# Designing a minibinder against alpha-ribazole phosphatase

The target is bacterial alpha-ribazole phosphatase.

Target sequence: MPFDRRRHHRQGGRNLVARLILVRHGETEWNKLARYQGQTDIELNETGIRQAHRAAERLARENVQTIYSSDLKRARATAEIIALKNPNVHTVHSTPLLREMHFGDFEGLTFDQIEERYQLIFSASPSWRSRGPQVRAPNGESIADLARRVDRFWEEVRERLGEETILIVAHGGPLQVLICRLLGIGLEHWWQIRLSGASISILDTHPQGASLALLNSTSHLE

Starting binder sequence: MSLLEIIKKLGKMNREEMIKELEKEVEKASGQEKELLQVILDVVRDNDNMKELKKLMRFAERSLKNGEKLQAIKQVIMWAAAYGERGKIML

Co-folded model of the target and the binder:
Amino acid sequence: MPFDRRRHHRQGGRNLVARLILVRHGETEWNKLARYQGQTDIELNETGIRQAHRAAERLARENVQTIYSSDLKRARATAEIIALKNPNVHTVHSTPLLREMHFGDFEGLTFDQIEERYQLIFSASPSWRSRGPQVRAPNGESIADLARRVDRFWEEVRERLGEETILIVAHGGPLQVLICRLLGIGLEHWWQIRLSGASISILDTHPQGASLALLNSTSHLE
Amino acid sequence: MSLLEIIKKLGKMNREEMIKELEKEVEKASGQEKELLQVILDVVRDNDNMKELKKLMRFAERSLKNGEKLQAIKQVIMWAAAYGERGKIML
């Protein structure tokens, strides 16, 4: 039985809480240069490595039991550094399901370079803005495409949920989508959730949903 | 009339003329040409800034002359319409 049989443990199957700790990977050179990274496999820079160590220090007391990460180097390296301070975790479970949105033809470019290349500027309208989650980068993904694979990730993980603390290390896009899904926020609002490099966010999950306990904490990086 | 000739003609029109011509050409078209013309029509219906509409027609014309795939042209137009300057938020 893949379902949590203990949901009826207290006369109704309630009170199972998994703590999700969400970490956006540390800084890369393309972050500094404001280049779209997507699924281009850019590594952490020196600052990003230091940020990952600071996140590891902050999370040492959280009793992390399971670590998942994007399989992209920047996320995996951040996760491995955090694992050093969590001796009960002997592996990082990486997955392509947690990769950043594929930005296709935009990868490696700054916004100004995209404008120069296409010379196409529109004032966004409410009608087109609401379609945003369905719109793909050229030869890439949309937010809706990203959400489908994040949904698959979450479906797989929640079948194994118990009262435990799970760490998820990934990128802005997939973490924003996961937060939207867990809080019942429509995907057209995904951009309104800000996640800084190496930030820590925490959600406590329940059978009926999730509570946002911490969002975009960077106090460990100061 | 080829897709390129349609786009060149549209570039010389005002907005109301663009809409009428696009409605006719979408009705005649099929496949990826129809999809691209429909996206252009949707943008023209929703945007009354003639400078932006002229840039749209120039972009489409350049892209067709350069042999860009119709799907890629469509995707760039849709991205620009959906995000505009807000694309910076994705960085």
């Amino acid at each position: 039985m893949p379902f949590d049989r203990r949901r009826h443990h207290r006369q109704g199957g309630r009170n199972l809480v998994a703590r999700l700790i969400l970490v956006r990977h540390g800084e890369t050179e393309w972050n500094k240069l404001a280049r779209y990274q997507g699924q281009t496999d850019i590594e952490l820079n020196e600052t990003g490595i230091r940020q990952a160590h600071r996140a590891a220090e902050r999370l040492a007391r959280e009793n992390v039991q399971t670590i998942y990460s994007s399989d992209l180097k920047r996320a995996r390296a951040t996760a491995e550094i955090i694992a050093l301070k969590n001796p009960n975790v002997h592996t990082v479970h990486s997955t392509p399901l947690l990769r950043e949105m594929h930005f296709g033809d935009f990868e490696g470019l700054t916004f100004d370079q995209i404008e120069e290349r296409y010379q196409l500027i529109f004032s966004a309208s409410p009608s087109w803005r609401s379609r945003g989650p369905q719109v793909r980068a050229p030869n890439g993904e949309s937010i809706a495409d990203l959400a489908r694979r994040v949904d698959r990730f979450w479906e797989e993980v929640r079948e194994r949920l118990g009262e435990e603390t799970i760490l998820i290390v990934a990128h802005g896009g997939p973490l924003q989508v996961l937060i939207c899904r867990l809080l019942g926020i429509g995907l057209e609002h995904w951009w309104q959730i800000r996640l800084s490099g190496a930030s820590i966010s925490i959600l406590d999950t329940h059978p009926q949903g999730a509570s946002l306990a911490l969002l975009n904490s960077t106090s460990h990086l100061e | 009339m080829s897709l390129l000739e349609i786009i060149k003609k549209l570039g010389k029109m005002n907005r109301e003329e663009m809409i009428k011509e696009l409605e006719k050409e979408v009705e005649k078209a099929s496949g990826q040409e129809k999809e691209l013309l429909q996206v252009i029509l949707d943008v023209v219906r929703d945007n009354d800034n003639m400078k932006e509409l002229k840039k749209l027609m120039r972009f489409a014309e350049r892209s067709l002359k350069n042999g860009e795939k119709l799907q890629a042209i469509k995707q760039v137009i849709m991205w620009a319409a959906a995000y505009g300057e807000r694309g910076k938020i994705m960085l």

All structures and binding effects here are computed, not measured.

## The binder's last two helices and their neighbours

Trial 1. Would the binder mutation p.Ile89Glu disrupt binding to the target?

Result: No, predicted binding looks undisturbed, and the starting design remains the current lead. Glutamate rests against the target's Trp191 as isoleucine does, suggesting that this contact does not require a fully hydrophobic side chain.

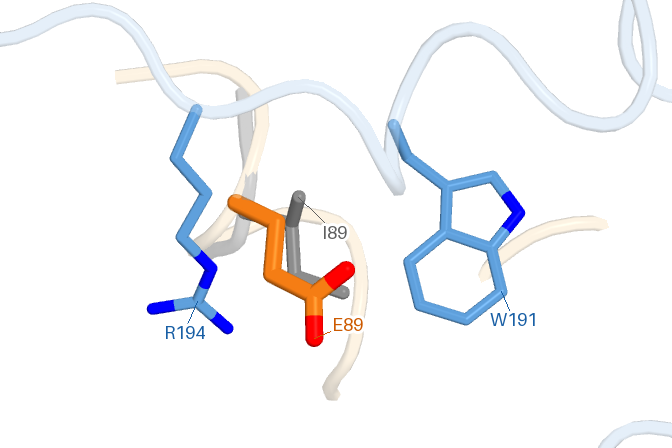
Binder p.Ile89Glu with target Trp191 and Arg194, showing the old side chain in gray, the new in orange and target residues in blue. These views use one predicted model apiece and draw its polar contacts as dashes; the discussion ignores those that don't recur across predictions.

Trial 2. Does p.Leu56Phe/p.Trp79His/p.Ile89Thr help or harm binding?

Result: It greatly harms predicted binding. Binder Trp79 spans target Met101, Phe103, Phe106 and Val135 through Ala137, whereas the smaller histidine keeps only Phe106 and Ala137. Underfilling that pocket is a plausible cause, but Phe56 also loses target Phe122, and Thr89 only grazes target Trp191.

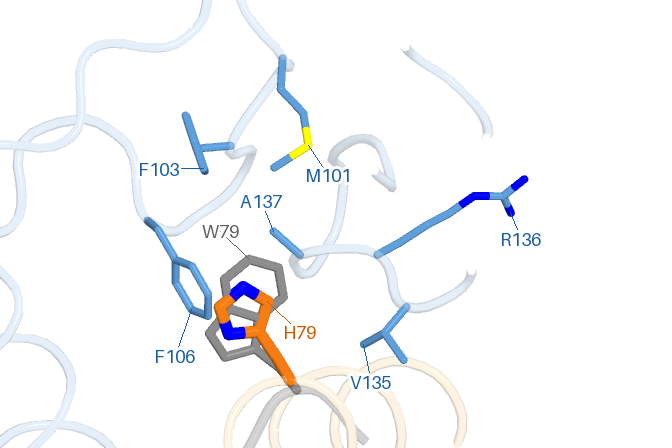
Binder p.Trp79His with target Met101, Phe103, Phe106 and Val135 through Ala137.

Trial 3. Which is predicted to bind more tightly, the p.Ile77Val variant or the current lead?

Result: Neither; they look equivalent in the model. Both side chains only brush target Leu120 and Phe122, so removing a methyl group probably costs little.

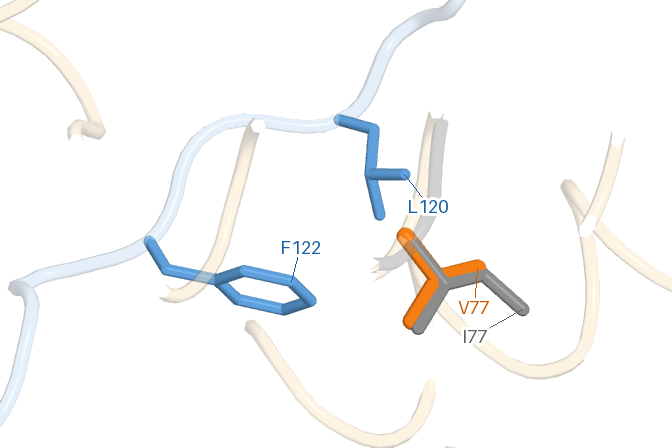
Binder p.Ile77Val with target Leu120 and Phe122.

Trial 4. Would p.Ala80Ser/p.Gly84Gln/p.Leu91Tyr disrupt binding?

Result: Yes, predicted binding weakens. Ser80 places a polar group against the target's hydrophobic Leu120 and Phe122, Gln84 finds no firm contact, and Tyr91 loses leucine's contact with target Arg35. Any of these could contribute.

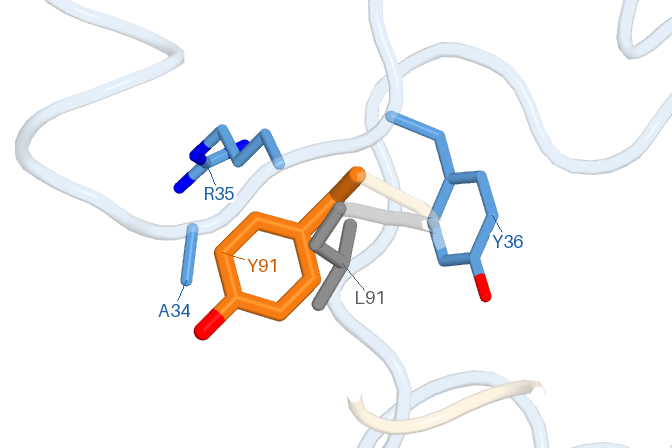
Binder p.Leu91Tyr with target Ala34, Arg35 and Tyr36.

Trial 5. Does p.Met78Glu help or harm binding?

Result: It helps predicted binding, and this variant becomes the current lead. Glutamate lies against target Trp128 and Val135 just as methionine does. The gain belongs to this mutation alone, but the contacts do not explain it.

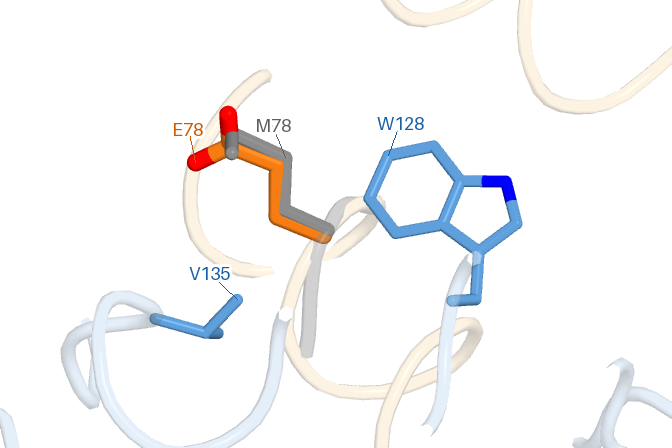
Binder p.Met78Glu with target Trp128 and Val135.

Trial 6. Which is expected to bind more tightly, the p.Arg86Met variant or the current lead?

Result: Neither; the predictions are about equal, so Arg86 stays. Methionine removes a positive charge beside target Arg129 and reaches target Trp191, while binder Gln75 loses its hydrogen bond to the backbone of target Asn139. These effects may offset each other.

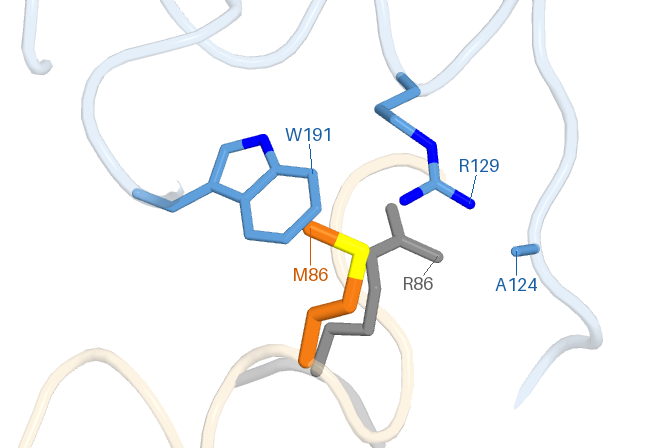
Binder p.Arg86Met with target Ala124, Arg129 and Trp191.

## Around the target's Phe122 loop

Trial 7. Would p.Asn47Leu/p.Gly84Phe/p.Gly87Phe disrupt binding?

Result: Yes, modelled binding is weaker. All three side chains gain target contacts: Leu47 with Phe122 and Ser123, Phe84 with Glu115 and Ile121, and Phe87 with a largely aromatic patch including Tyr36 and Phe111. However, binder Met90 loses target Phe103, and binder Leu91 loses target Arg35. Rings in place of glycines may nudge the binder's tail out of position.

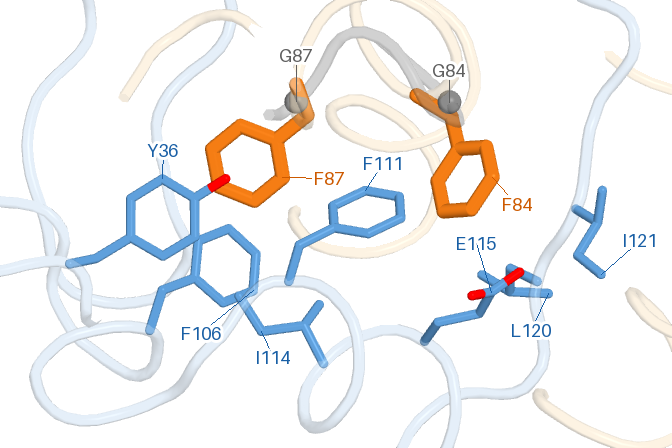
Binder p.Gly84Phe/p.Gly87Phe with target Tyr36, Phe106, Phe111, Glu115 and Ile121.

Trial 8. Does p.Glu52Arg/p.Glu78Trp/p.Glu85Leu help or harm binding?

Result: It severely harms predicted binding, and the binder cannot be placed reliably. In the current lead, Glu52 hydrogen-bonds to both the backbone and side chain of target Ser123, and Glu85 touches target Ile121. Losing these or the favorable Glu78 may matter, but there are no dependable new contacts to compare.

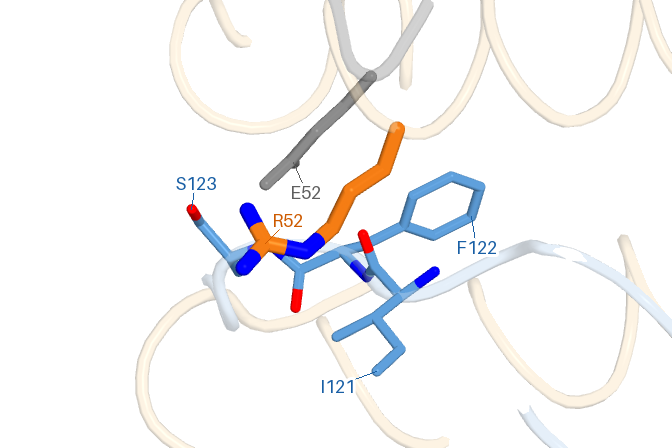
Binder p.Glu52Arg, overlaid on the current lead's pose, with target Ile121, Phe122 and Ser123.

## The target's aromatic patches and Pro138

Trial 9. Which is predicted to bind more tightly, the p.Ala72Asp/p.Tyr83Phe/p.Met90Phe variant or the current lead?

Result: The prediction favors the variant, which becomes the current lead. Phe90 keeps methionine's contacts with target Met101, Phe103 and Trp190 and adds Tyr36 and Ile143, so its ring may fill this hydrophobic pocket better. Asp72 meets target Pro138 but sits near the like-charged Asp105. Phe83 stays against target Gly132 without tyrosine's hydrogen bond. The credit cannot be assigned to any one mutation.

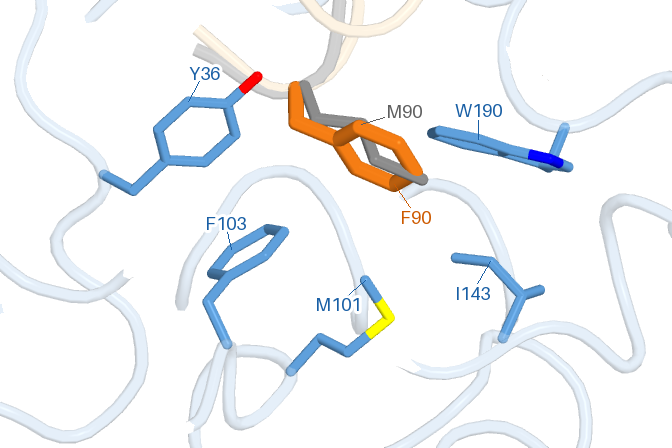
Binder p.Met90Phe with target Tyr36, Met101, Phe103, Ile143 and Trp190.

Trial 10. Would p.Gln75His/p.Ala80His/p.Ile89Leu disrupt binding?

Result: No, it enhances predicted binding, and all three mutations join the current lead. His75 keeps target Pro138 and adds Arg136, while His80 keeps target Leu120 and Phe122 and adds Tyr118. Leu89 touches the same target tryptophans as isoleucine. The histidine rings' wider coverage is a possible explanation, though neither is tested alone.

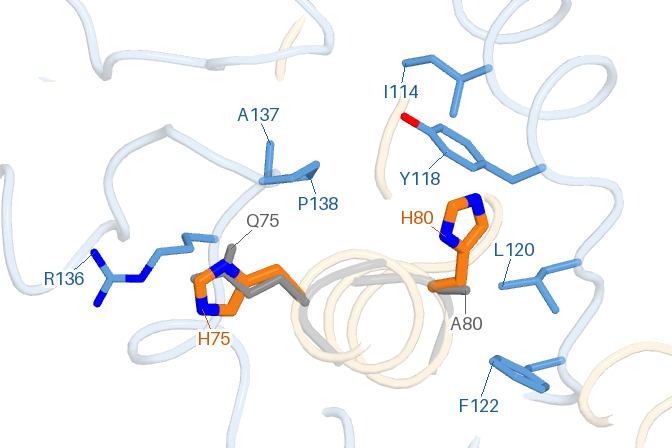
Binder p.Gln75His/p.Ala80His with target Tyr118, Leu120, Phe122, Arg136 and Pro138.

## Around the target's Phe111 and Trp128

Trial 11. Does p.Ala82Gly/p.Glu85Ser/p.Lys88Gly help or harm binding?

Result: It greatly harms computed binding, and the binder sits differently on the target. Position 82 leaves target Trp128 and Val135, positions 85 and 88 leave target Phe111, and Ser85 instead hydrogen-bonds to the backbone of target Asn31. The glycines remove contact surface and may also loosen the binder's helices.

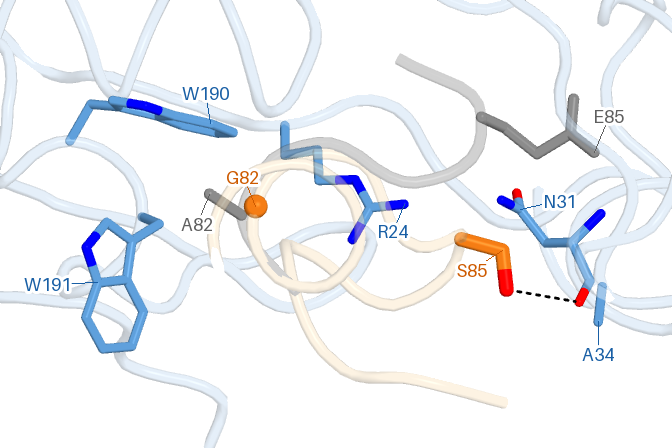
Binder p.Ala82Gly/p.Glu85Ser, with the current lead overlaid on the variant's pose, beside target Arg24, Asn31, Ala34, Trp190 and Trp191.

Trial 12. Which is expected to bind more tightly, the p.Glu78His/p.Gly87Val/p.Lys88Asn variant or the current lead?

Result: The current lead, by a wide predicted margin. His78 still touches target Trp128 and Val135. Val87 keeps the backbone hydrogen bond to target Tyr36 and gains Phe111, which Asn88, unlike lysine, hardly reaches. Losing Glu78 or Lys88, or crowding position 87, could be responsible, but the contacts do not settle it.

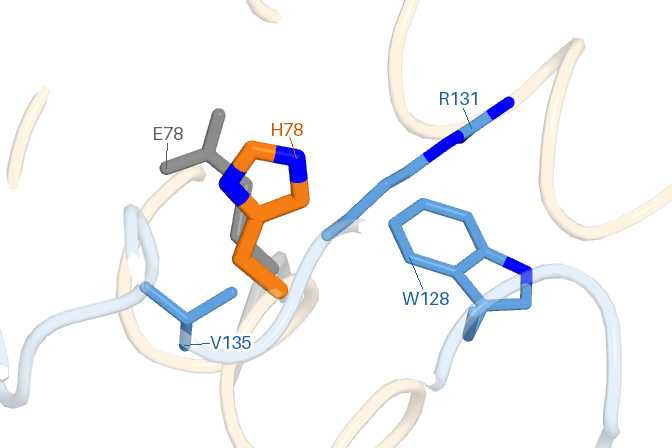
Binder p.Glu78His with target Trp128, Arg131 and Val135.

## The target's Phe103 pockets and Leu120 loop

Trial 13. Would p.Glu52Tyr/p.Lys55Val/p.Trp79Glu disrupt binding?

Result: Yes, predicted binding drops sharply, and no trustworthy bound arrangement emerges. Lys55 has little target contact to lose. Likelier causes are removing Glu52's hydrogen bonds to target Ser123 and replacing Trp79 with a charged side chain ill suited to its hydrophobic pocket.

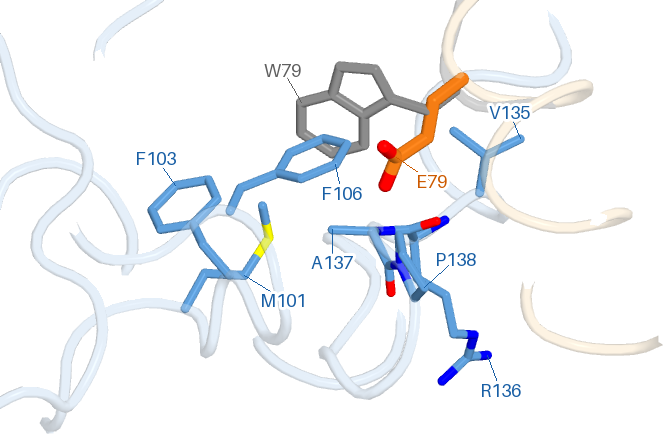
Binder p.Trp79Glu, overlaid on the current lead's pose, with target Met101, Phe103, Phe106 and Val135 through Pro138.

Trial 14. Does p.Ile77Val/p.Glu85Tyr/p.Phe90Tyr help or harm binding?

Result: It harms predicted binding. Tyr90 loses target Tyr36 and Ile143, perhaps because its hydroxyl fits the pocket poorly, and Tyr85 only skims target Phe111, which glutamate contacts. Val77 is neutral alone in trial 3, so the other two mutations are the likelier causes.

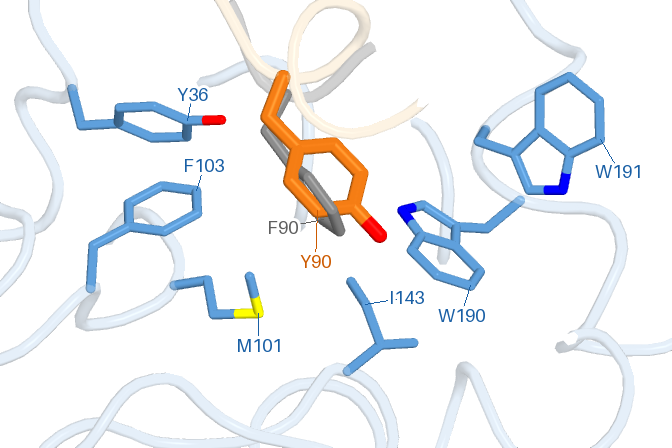
Binder p.Phe90Tyr with target Tyr36, Met101, Phe103, Ile143 and Trp190.

Trial 15. Which is predicted to bind more tightly, the p.Lys55Arg/p.Leu56Phe/p.Glu78Gly variant or the current lead?

Result: The current lead, according to the model. Arg55 remains peripheral, and Phe56 retains target Leu120 and Phe122. Gly78 gives up most contact with target Trp128 and Val135 and may weaken its helix, making it the main suspect, though it is not isolated.

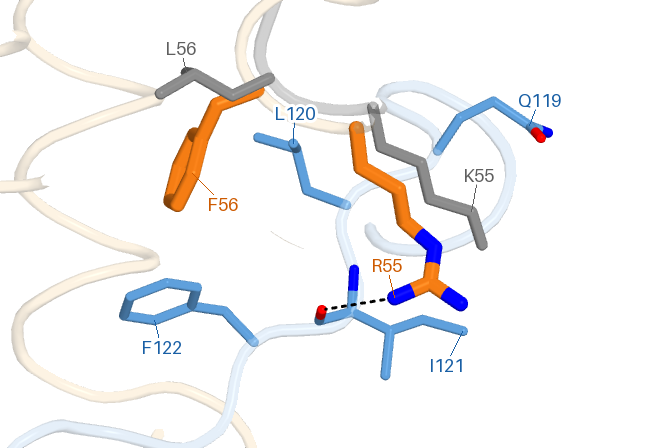
Binder p.Lys55Arg/p.Leu56Phe with target Gln119, Leu120, Ile121 and Phe122.

## The whole interface

The best design comes from trial 10 and carries p.Ala72Asp/p.Gln75His/p.Met78Glu/p.Ala80His/p.Tyr83Phe/p.Ile89Leu/p.Met90Phe. It is predicted to bind far better than the start, with a confidently modelled interface.

Final binder sequence: MSLLEIIKKLGKMNREEMIKELEKEVEKASGQEKELLQVILDVVRDNDNMKELKKLMRFAERSLKNGEKLQDIKHVIEWHAAFGERGKLFL

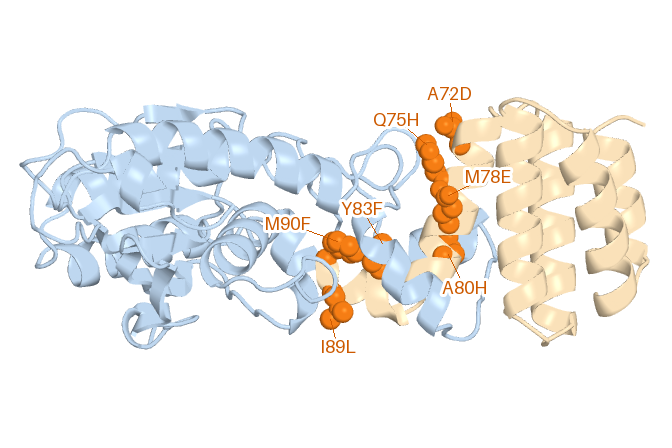
The final complex, with the target pale blue, the binder pale orange and side chains that differ from the start as orange spheres.

What does this target want from a binder?

The predictions favor large hydrophobic rings, Trp79 and Phe90, in the pockets around target Met101 and Phe103. Binder Leu56, Phe59 and His80 cover the target's Tyr118, Leu120 and Phe122, while His75 lies against target Arg136 and Pro138. Acidic binder residues supply polar anchors: Asp42 to target Arg131, Asp46 to Ser125 and Ser127, and Glu52 to Ser123. Glutamate at 78, against target Trp128 and Val135, is the only gain traced to a single mutation. Binder positions 77, 86 and 89 each tolerate the single substitution tried.

The warnings come from combined mutations, so they are less certain individually. The predictions disfavor shrinking or charging Trp79, replacing Glu52 or Glu78, adding a hydroxyl to Phe90, enlarging Gly84 or Gly87, and putting glycine at helical contact positions such as 82 and 88.